# A minibinder for an F420-dependent reductase-like protein

A surface made of a β-strand edge and its flanking helices poses two chemical problems at once. The strand offers backbone amides and carbonyls that need partners in the right register, while the helices mix nonpolar patches with charged side chains that are costly to take out of water. That was the site here, on a coenzyme F420-dependent N5,N10-methylene tetrahydromethanopterin reductase-like protein from Actinomycetes.

Target sequence: MVSGVSSPKKIAAAARELVDLAAEYGRPTPGITVSVSPGLGDLPTSLLDAQVRSLTEYGMTEDEARQALVTGSSAQAAERFAELAEAGATRIIGMPFTEDRFRQSELLAEAARLVT

Starting 65-residue binder: PPSKKYRVLNLSFPFKSSGKVTPITLSVIFPSDDDDEEDERLARIFEEELSEDEDATLDVETFEV

Folding the sequences together gives this model.
């Protein structure tokens, strides 16, 4: 698991290392799990900034926290998920940071459908 | 301390890129409270989106911390 990081460059480097190690030991390549902080839809900037601050209090830099956020439309989220998958992620996991769980589920399900 | 429950909705689907198909899982985590009707509604939303995509599957897990 690549903790606290959703950078495609770091994912790709980790994926290459895993492929090399698995081949050296004659084993299948393990999957890569990437964590994100989703909050889709038309959210106020203050809510996005609050989530960034929460992540930085956990120890991330502001740039890392903003990169971990998956925001905007379902189409924009789908582009982000595709970017991560292209870099080597096999599992993308996250807990929506808004209280509107039903709306987030609708938007995230739509994003997943758009990635396929 | 009291245990906390989480519900994980695992949506698995094929990701197609450069003529290659790789299985990808999107895992959405929600805190699971005692209201099972809301938890079932969350799962139904994902299932309804999947009903048109025969290649996607939904798996629901719960866990405690």

The structures and binding effects described here were all computed, and none was measured.

In the starting model, the binder's second strand paired with the target backbone at T90, I92 and G94. Its first strand reached the target helix carrying A82 and A85, and its helix lay along the target helix running from R101 to R113. Each variant was made from, and compared with, the best design up to that point, which I call the template.

## E38D

E38, in the binder's helix, rested against target F102. Predicted affinity following E38D turned out essentially unchanged, and the template stayed as it was. Aspartate kept both the charge and the contact with F102, so the extra methylene of glutamate apparently contributed little.

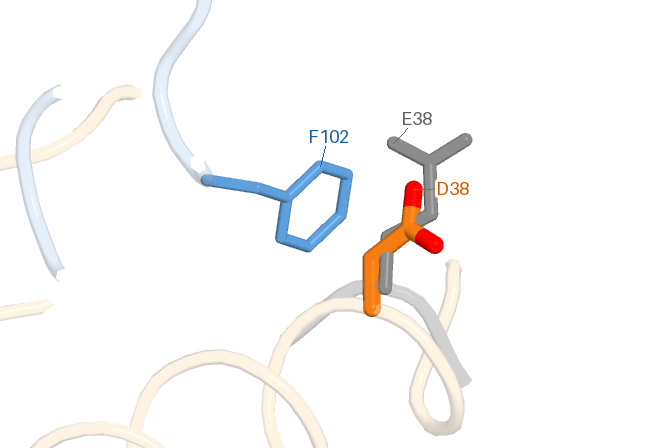
E38D beside target F102, with the old side chain in gray, the new one in orange and target residues in blue. These views use one predicted model apiece and draw its polar contacts as dashes; a bond that most other predictions lack is treated as absent in the text.

## N10Y

N10, on the binder's first strand, made a hydrogen bond to target R91. With N10Y, the binder was predicted to bind less strongly, and the substitution was dropped. The tyrosine only grazed R91 and the hydrogen bond was gone. A compact amide was probably better placed to meet the arginine than a hydroxyl at the far end of a rigid ring.

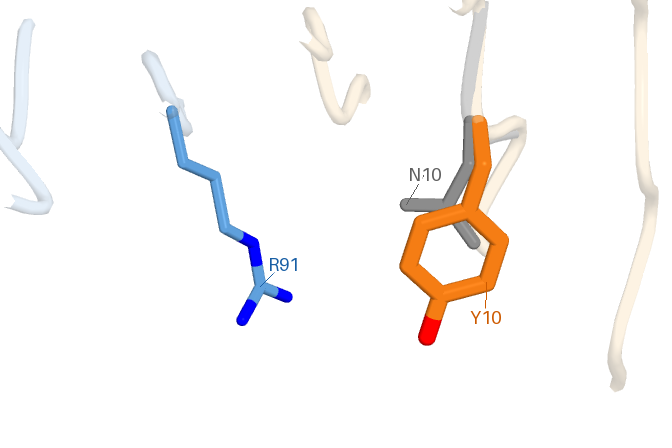
N10Y with target R91.

## I29A

I29, on the binder's second strand, lay against target I93, G94 and M95 and made a backbone hydrogen bond with G94. Introduced into the template, I29A roughly preserved computed binding and was not adopted. Alanine gave up the side-chain contacts but kept the hydrogen bond, which suggests that this position contributed mainly through its backbone.

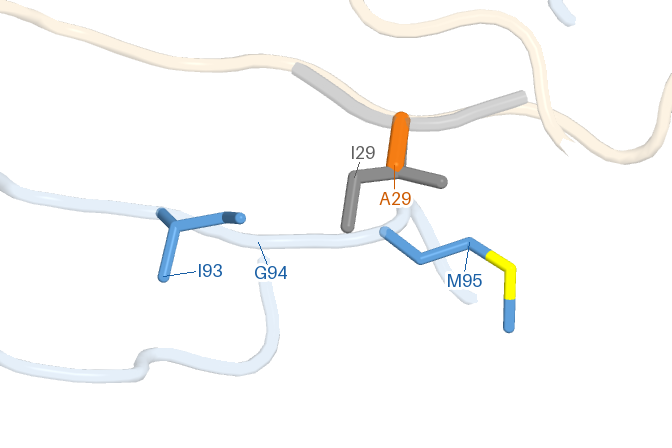
I29A with target I93, G94 and M95.

## F15L

F15, on the binder's first strand, sat against target A82, A85, E86 and V115. Predicted affinity following F15L came out higher, and this variant became the template.

Leucine kept A82, A85 and V115, left E86 and reached F81, giving it an entirely nonpolar set of partners. Its neighbors adjusted as well. Binder K16 gained a backbone hydrogen bond with target V115 and a contact with T116, binder S17 settled against target E86, and binder F13 lost touch with V115. The smaller, branched side chain probably fitted this hollow better than a flat ring, letting the adjacent backbone approach the target.

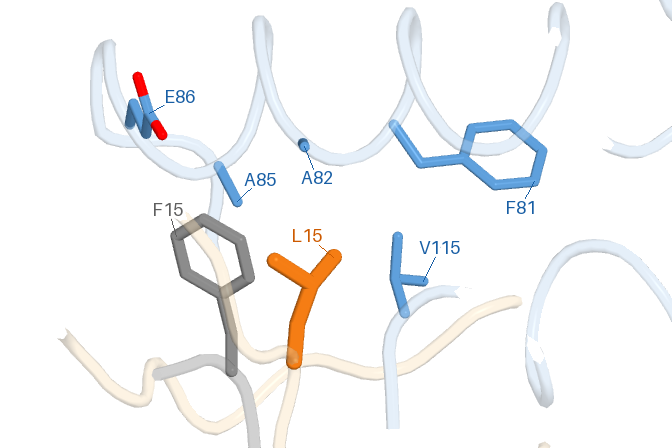
F15L among target F81, A82, A85, E86 and V115.

## E49W

E49, in the binder's helix, touched target A109 and formed a salt bridge with R113. Carrying E49W, the binder was expected to bind about as strongly, so the template was retained.

Tryptophan spread over target A109, E110 and R113, with a backbone hydrogen bond to R113 in place of the salt bridge. Binder D33 gained a salt bridge with target R101, while binder L50 lost R113 and binder S17 lost E86. The gains and losses may have canceled, or the original ion pair may have been worth little.

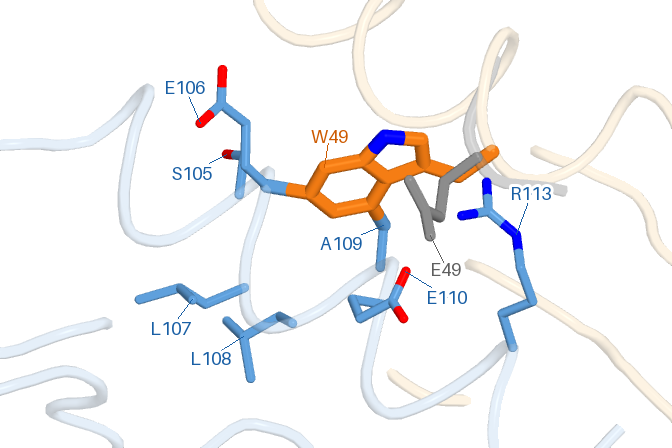
E49W with target S105 through E110 and R113, the old binder superimposed on the new pose.

## I24V

I24, on the binder's second strand, contacted target A85, T90 and I92. In the model, I24V left binding about where it was, and it was not kept. Valine only brushed those residues and target A89. Close contact here seemed dispensable, perhaps because valine remained a nonpolar, β-branched residue well suited to a strand.

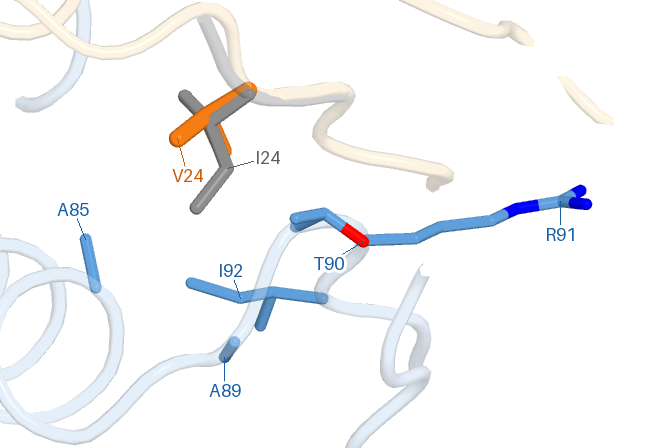
I24V with target A85, A89, T90, R91 and I92.

## V28H

V28, in the binder's pairing strand, nestled against target P96 and L108. Computed affinity following V28H turned out far lower, and the variant was discarded.

Histidine kept both partners and extended to target Q104 and S105. Binder I29 lost its close fit against target G94, S17 lost E86, and F13 regained V115. I suspect that a larger, polar ring crowded a space suited to valine and disturbed the neighboring strand. Touching more of the target did not amount to fitting it better.

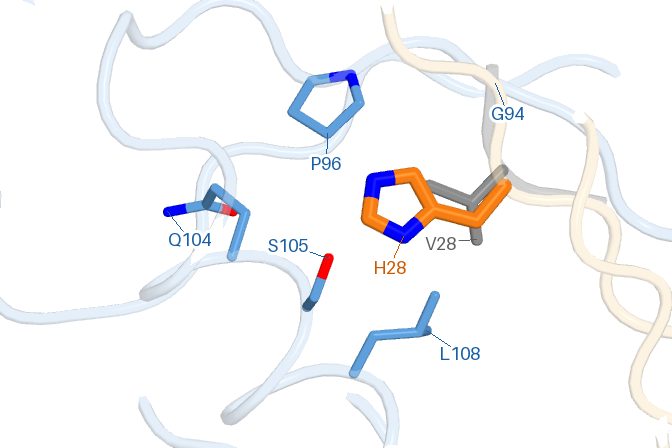
V28H among target G94, P96, Q104, S105 and L108.

## K20R

K20, on the binder's second strand, had no persistent contact with the target. With K20R, the binder was predicted to bind just about as strongly, and the template stood. Arginine found no lasting partner either, as one might expect when one basic side chain replaces another away from the interface.

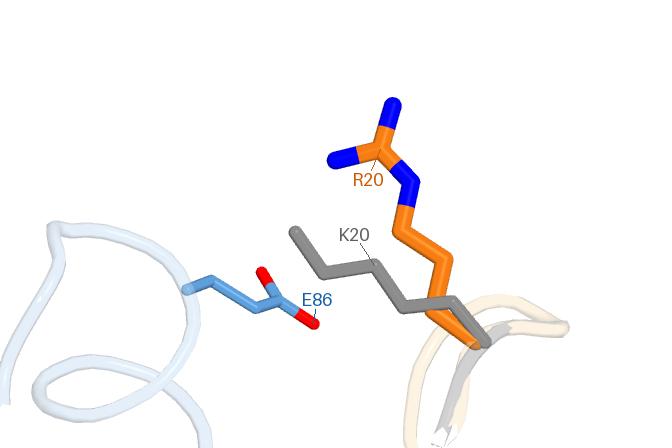
K20R with target E86.

## K16Y

Binder K16 made a backbone hydrogen bond with target V115 and leaned on T116. Built into the template, K16Y preserved modeled binding and was not carried forward. Tyrosine made the same contacts. Since a backbone hydrogen bond is available to either residue, the identity of the side chain probably mattered little.

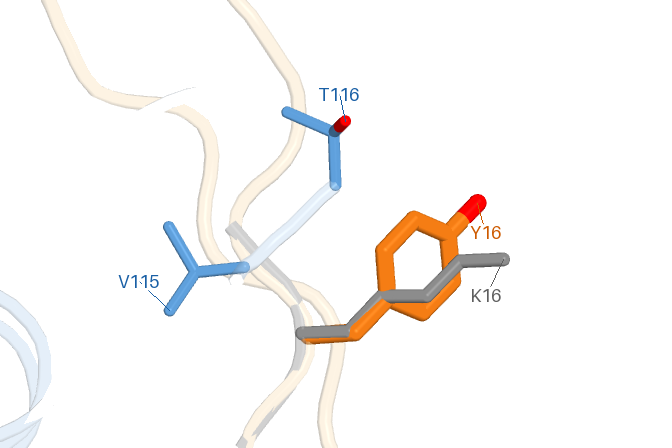
K16Y with target V115 and T116.

## P23V

P23, on the binder's second strand, made only glancing contact with target T90. Predicted affinity following P23V was much lower, and proline was retained.

Valine was just as marginal against T90, so the local contacts did not explain the result. The differences lay on the first strand: binder L15 lost target F81, K16 lost both its hydrogen bond with V115 and its contact with T116, and F13 returned to V115. This reversed much of what had accompanied F15L. Proline restricts the backbone, and it may have held the two strands in a shape that seated L15 and K16.

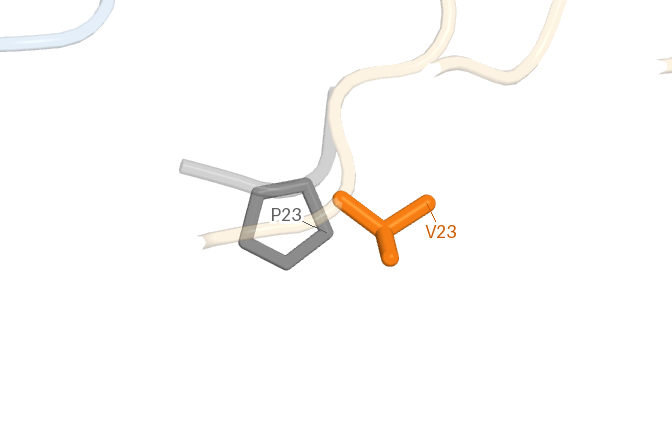
P23V, with no target residue close enough to be drawn.

## T25W

Binder T25 made backbone hydrogen bonds with target T90 and I92, and its side chain lay against R91. Edited by T25W, the binder was expected to bind less strongly, so threonine stayed. Tryptophan kept all of these contacts, leaving no obvious cause. Threonine's β-branching favors an extended backbone, and a bulky indole may have been harder to accommodate beside R91.

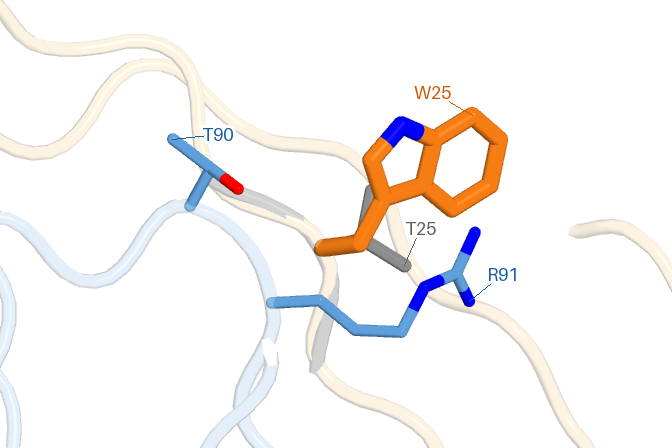
T25W with target T90 and R91.

## R41L

R41, in the binder's helix, lay against target F102. Introduced into the template, R41L loosened predicted binding and was set aside.

Leucine still touched F102, and the only contact lost was between binder S17 and target E86, which had also disappeared with E49W at no evident cost. Arginine may have offered the ring a cation–π interaction, or supported its own acidic helix, but the contacts did not settle the question.

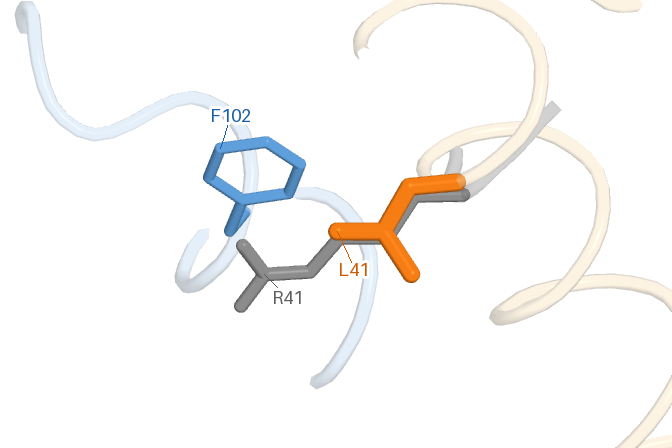
R41L beside target F102.

## T25F

The template still had T25, paired through its backbone with target T90 and I92 and touching R91. Computed affinity following T25F came out lower, and the substitution was not taken up. Phenylalanine kept those interactions, although binder I29 lost its close fit against target G94. With tryptophan giving a similar result, the likeliest reading was that aromatic bulk suited this stretch of strand less well than threonine.

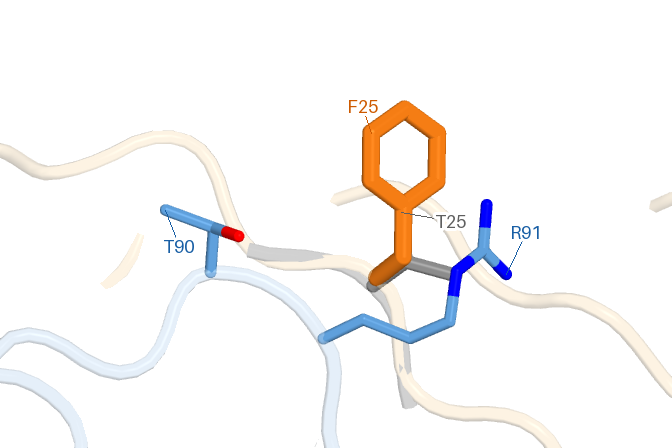
T25F with target T90 and R91.

## E49A

Binder E49 still rested on target A109 and formed its salt bridge with R113. With E49A, the binder was predicted to bind more strongly, and the template became F15L/E49A.

Alanine kept A109 and gave up the salt bridge. Binder L50 gained a contact with target T116, while S17 lost E86. An exposed ion pair often barely repays its desolvation, and neither substitution at this position suffered for losing it. Alanine, small and helix-favoring, may also have let the two helices sit together more comfortably than glutamate or tryptophan did.

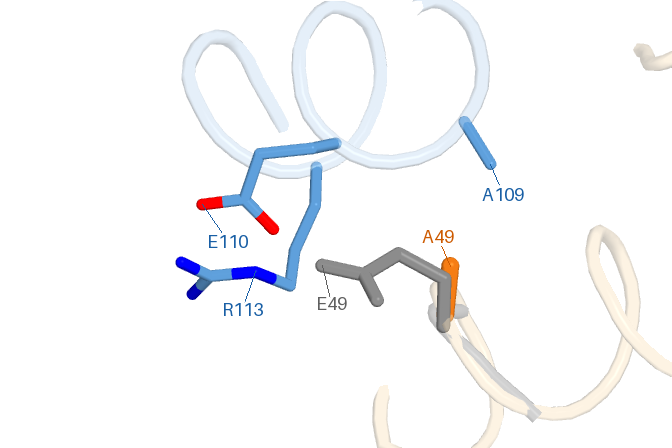
E49A with target A109, E110 and R113.

## I24V in the F15L/E49A template

In this template, binder I24 touched target A85, A89, T90 and I92. Here I24V approximately preserved predicted binding, and isoleucine was kept. Valine held on only to I92, while binder P14 and D53 picked up contacts with target T116. The position thus tolerated a slightly shorter side chain in both backgrounds.

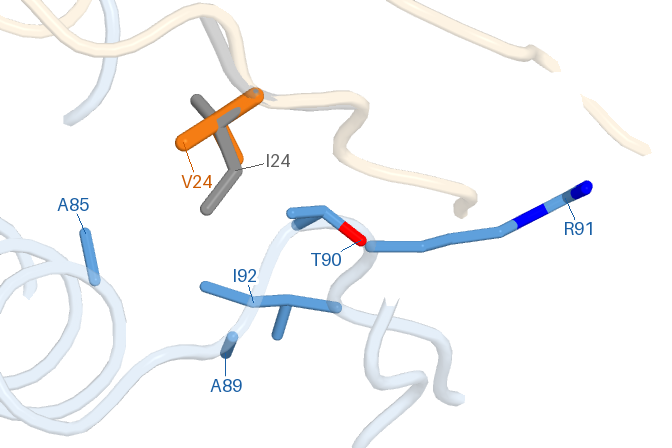
I24V in the F15L/E49A template, with target A85, A89, T90, R91 and I92.

## I29V

Binder I29 covered target I93, G94 and M95 and hydrogen-bonded to the G94 backbone. Modeled affinity following I29V turned out about the same, leaving the template in place. Valine reproduced all of these contacts. Isoleucine, valine and alanine had each kept the hydrogen bond and fared alike, again pointing to the backbone as the important part.

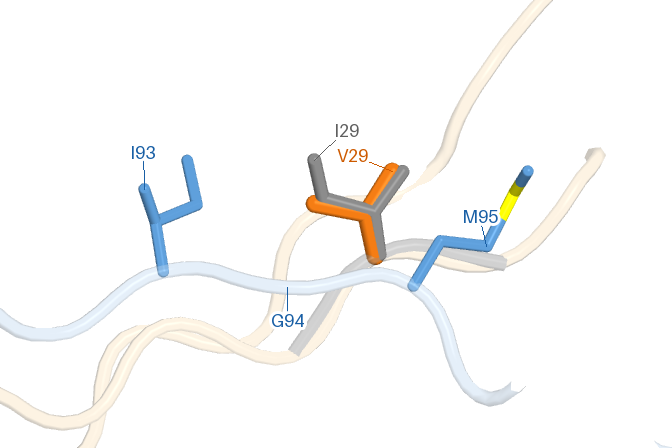
I29V with target I93, G94 and M95.

## F30D

F30, on the binder's second strand, lay against target P96 and R101. Carrying F30D, the binder was predicted to bind far less strongly, and the variant was rejected.

Aspartate formed a salt bridge with R101 but lost P96. Binder P31 also lost its backbone hydrogen bond to R101, and binder E38 and L42 no longer lay against that arginine. The phenyl ring had probably both covered the proline and held R101 where these other residues could reach it. The new ion pair did not make up for that arrangement.

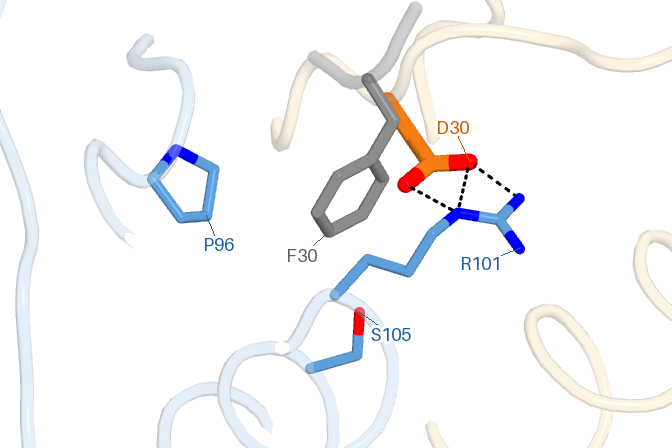
F30D with target P96, R101 and S105.

## What the target wants from a binder

The best design overall was F15L/E49A, with a confidently modeled interface and predicted binding far better than that of the start.

Final sequence: PPSKKYRVLNLSFPLKSSGKVTPITLSVIFPSDDDDEEDERLARIFEEALSEDEDATLDVETFEV

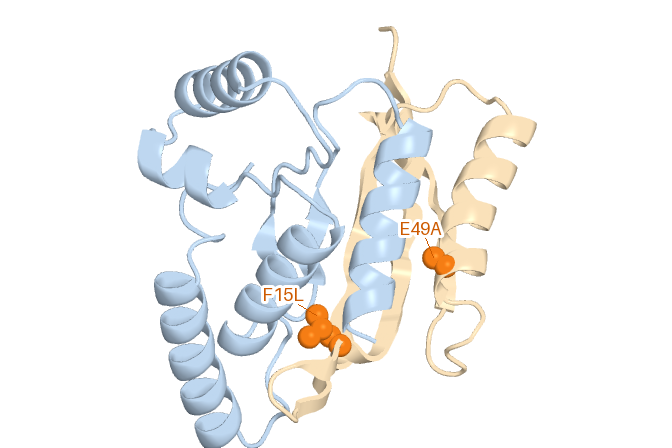
The whole final complex, with the target in pale blue, the binder in pale orange and the side chains that differ from the start as orange spheres.

The predictions favored an intact strand pairing, from binder positions 25, 27 and 29 to target T90, I92 and G94, with closely fitting nonpolar side chains alongside. Binder position 28 preferred valine to histidine against target P96 and L108, and position 30 preferred phenylalanine to aspartate against P96 and R101. At position 15, leucine suited the hollow formed by target F81, A82, A85 and V115 better than phenylalanine.

Along the binder's helix, the models favored a small residue at 49, facing target A109, and arginine over leucine at 41, beside target F102. Binder L26, L42, I45 and F46 also lined the interface but were never varied. Near target R91, the preference was for a hydrogen-bonding asparagine at binder position 10 and threonine at 25. Proline at 23 was strongly favored despite scarcely meeting the target, while positions 16, 20, 24, 29 and 38 tolerated the substitutions tried without benefiting.

The changes to avoid, by these predictions, were aromatic bulk at 10 or 25, a polar ring at 28, valine in place of P23, and trading the ring at 30 for a charge. At both 30 and 49, a nonpolar side chain of suitable size was predicted to serve better than a salt bridge to a target arginine.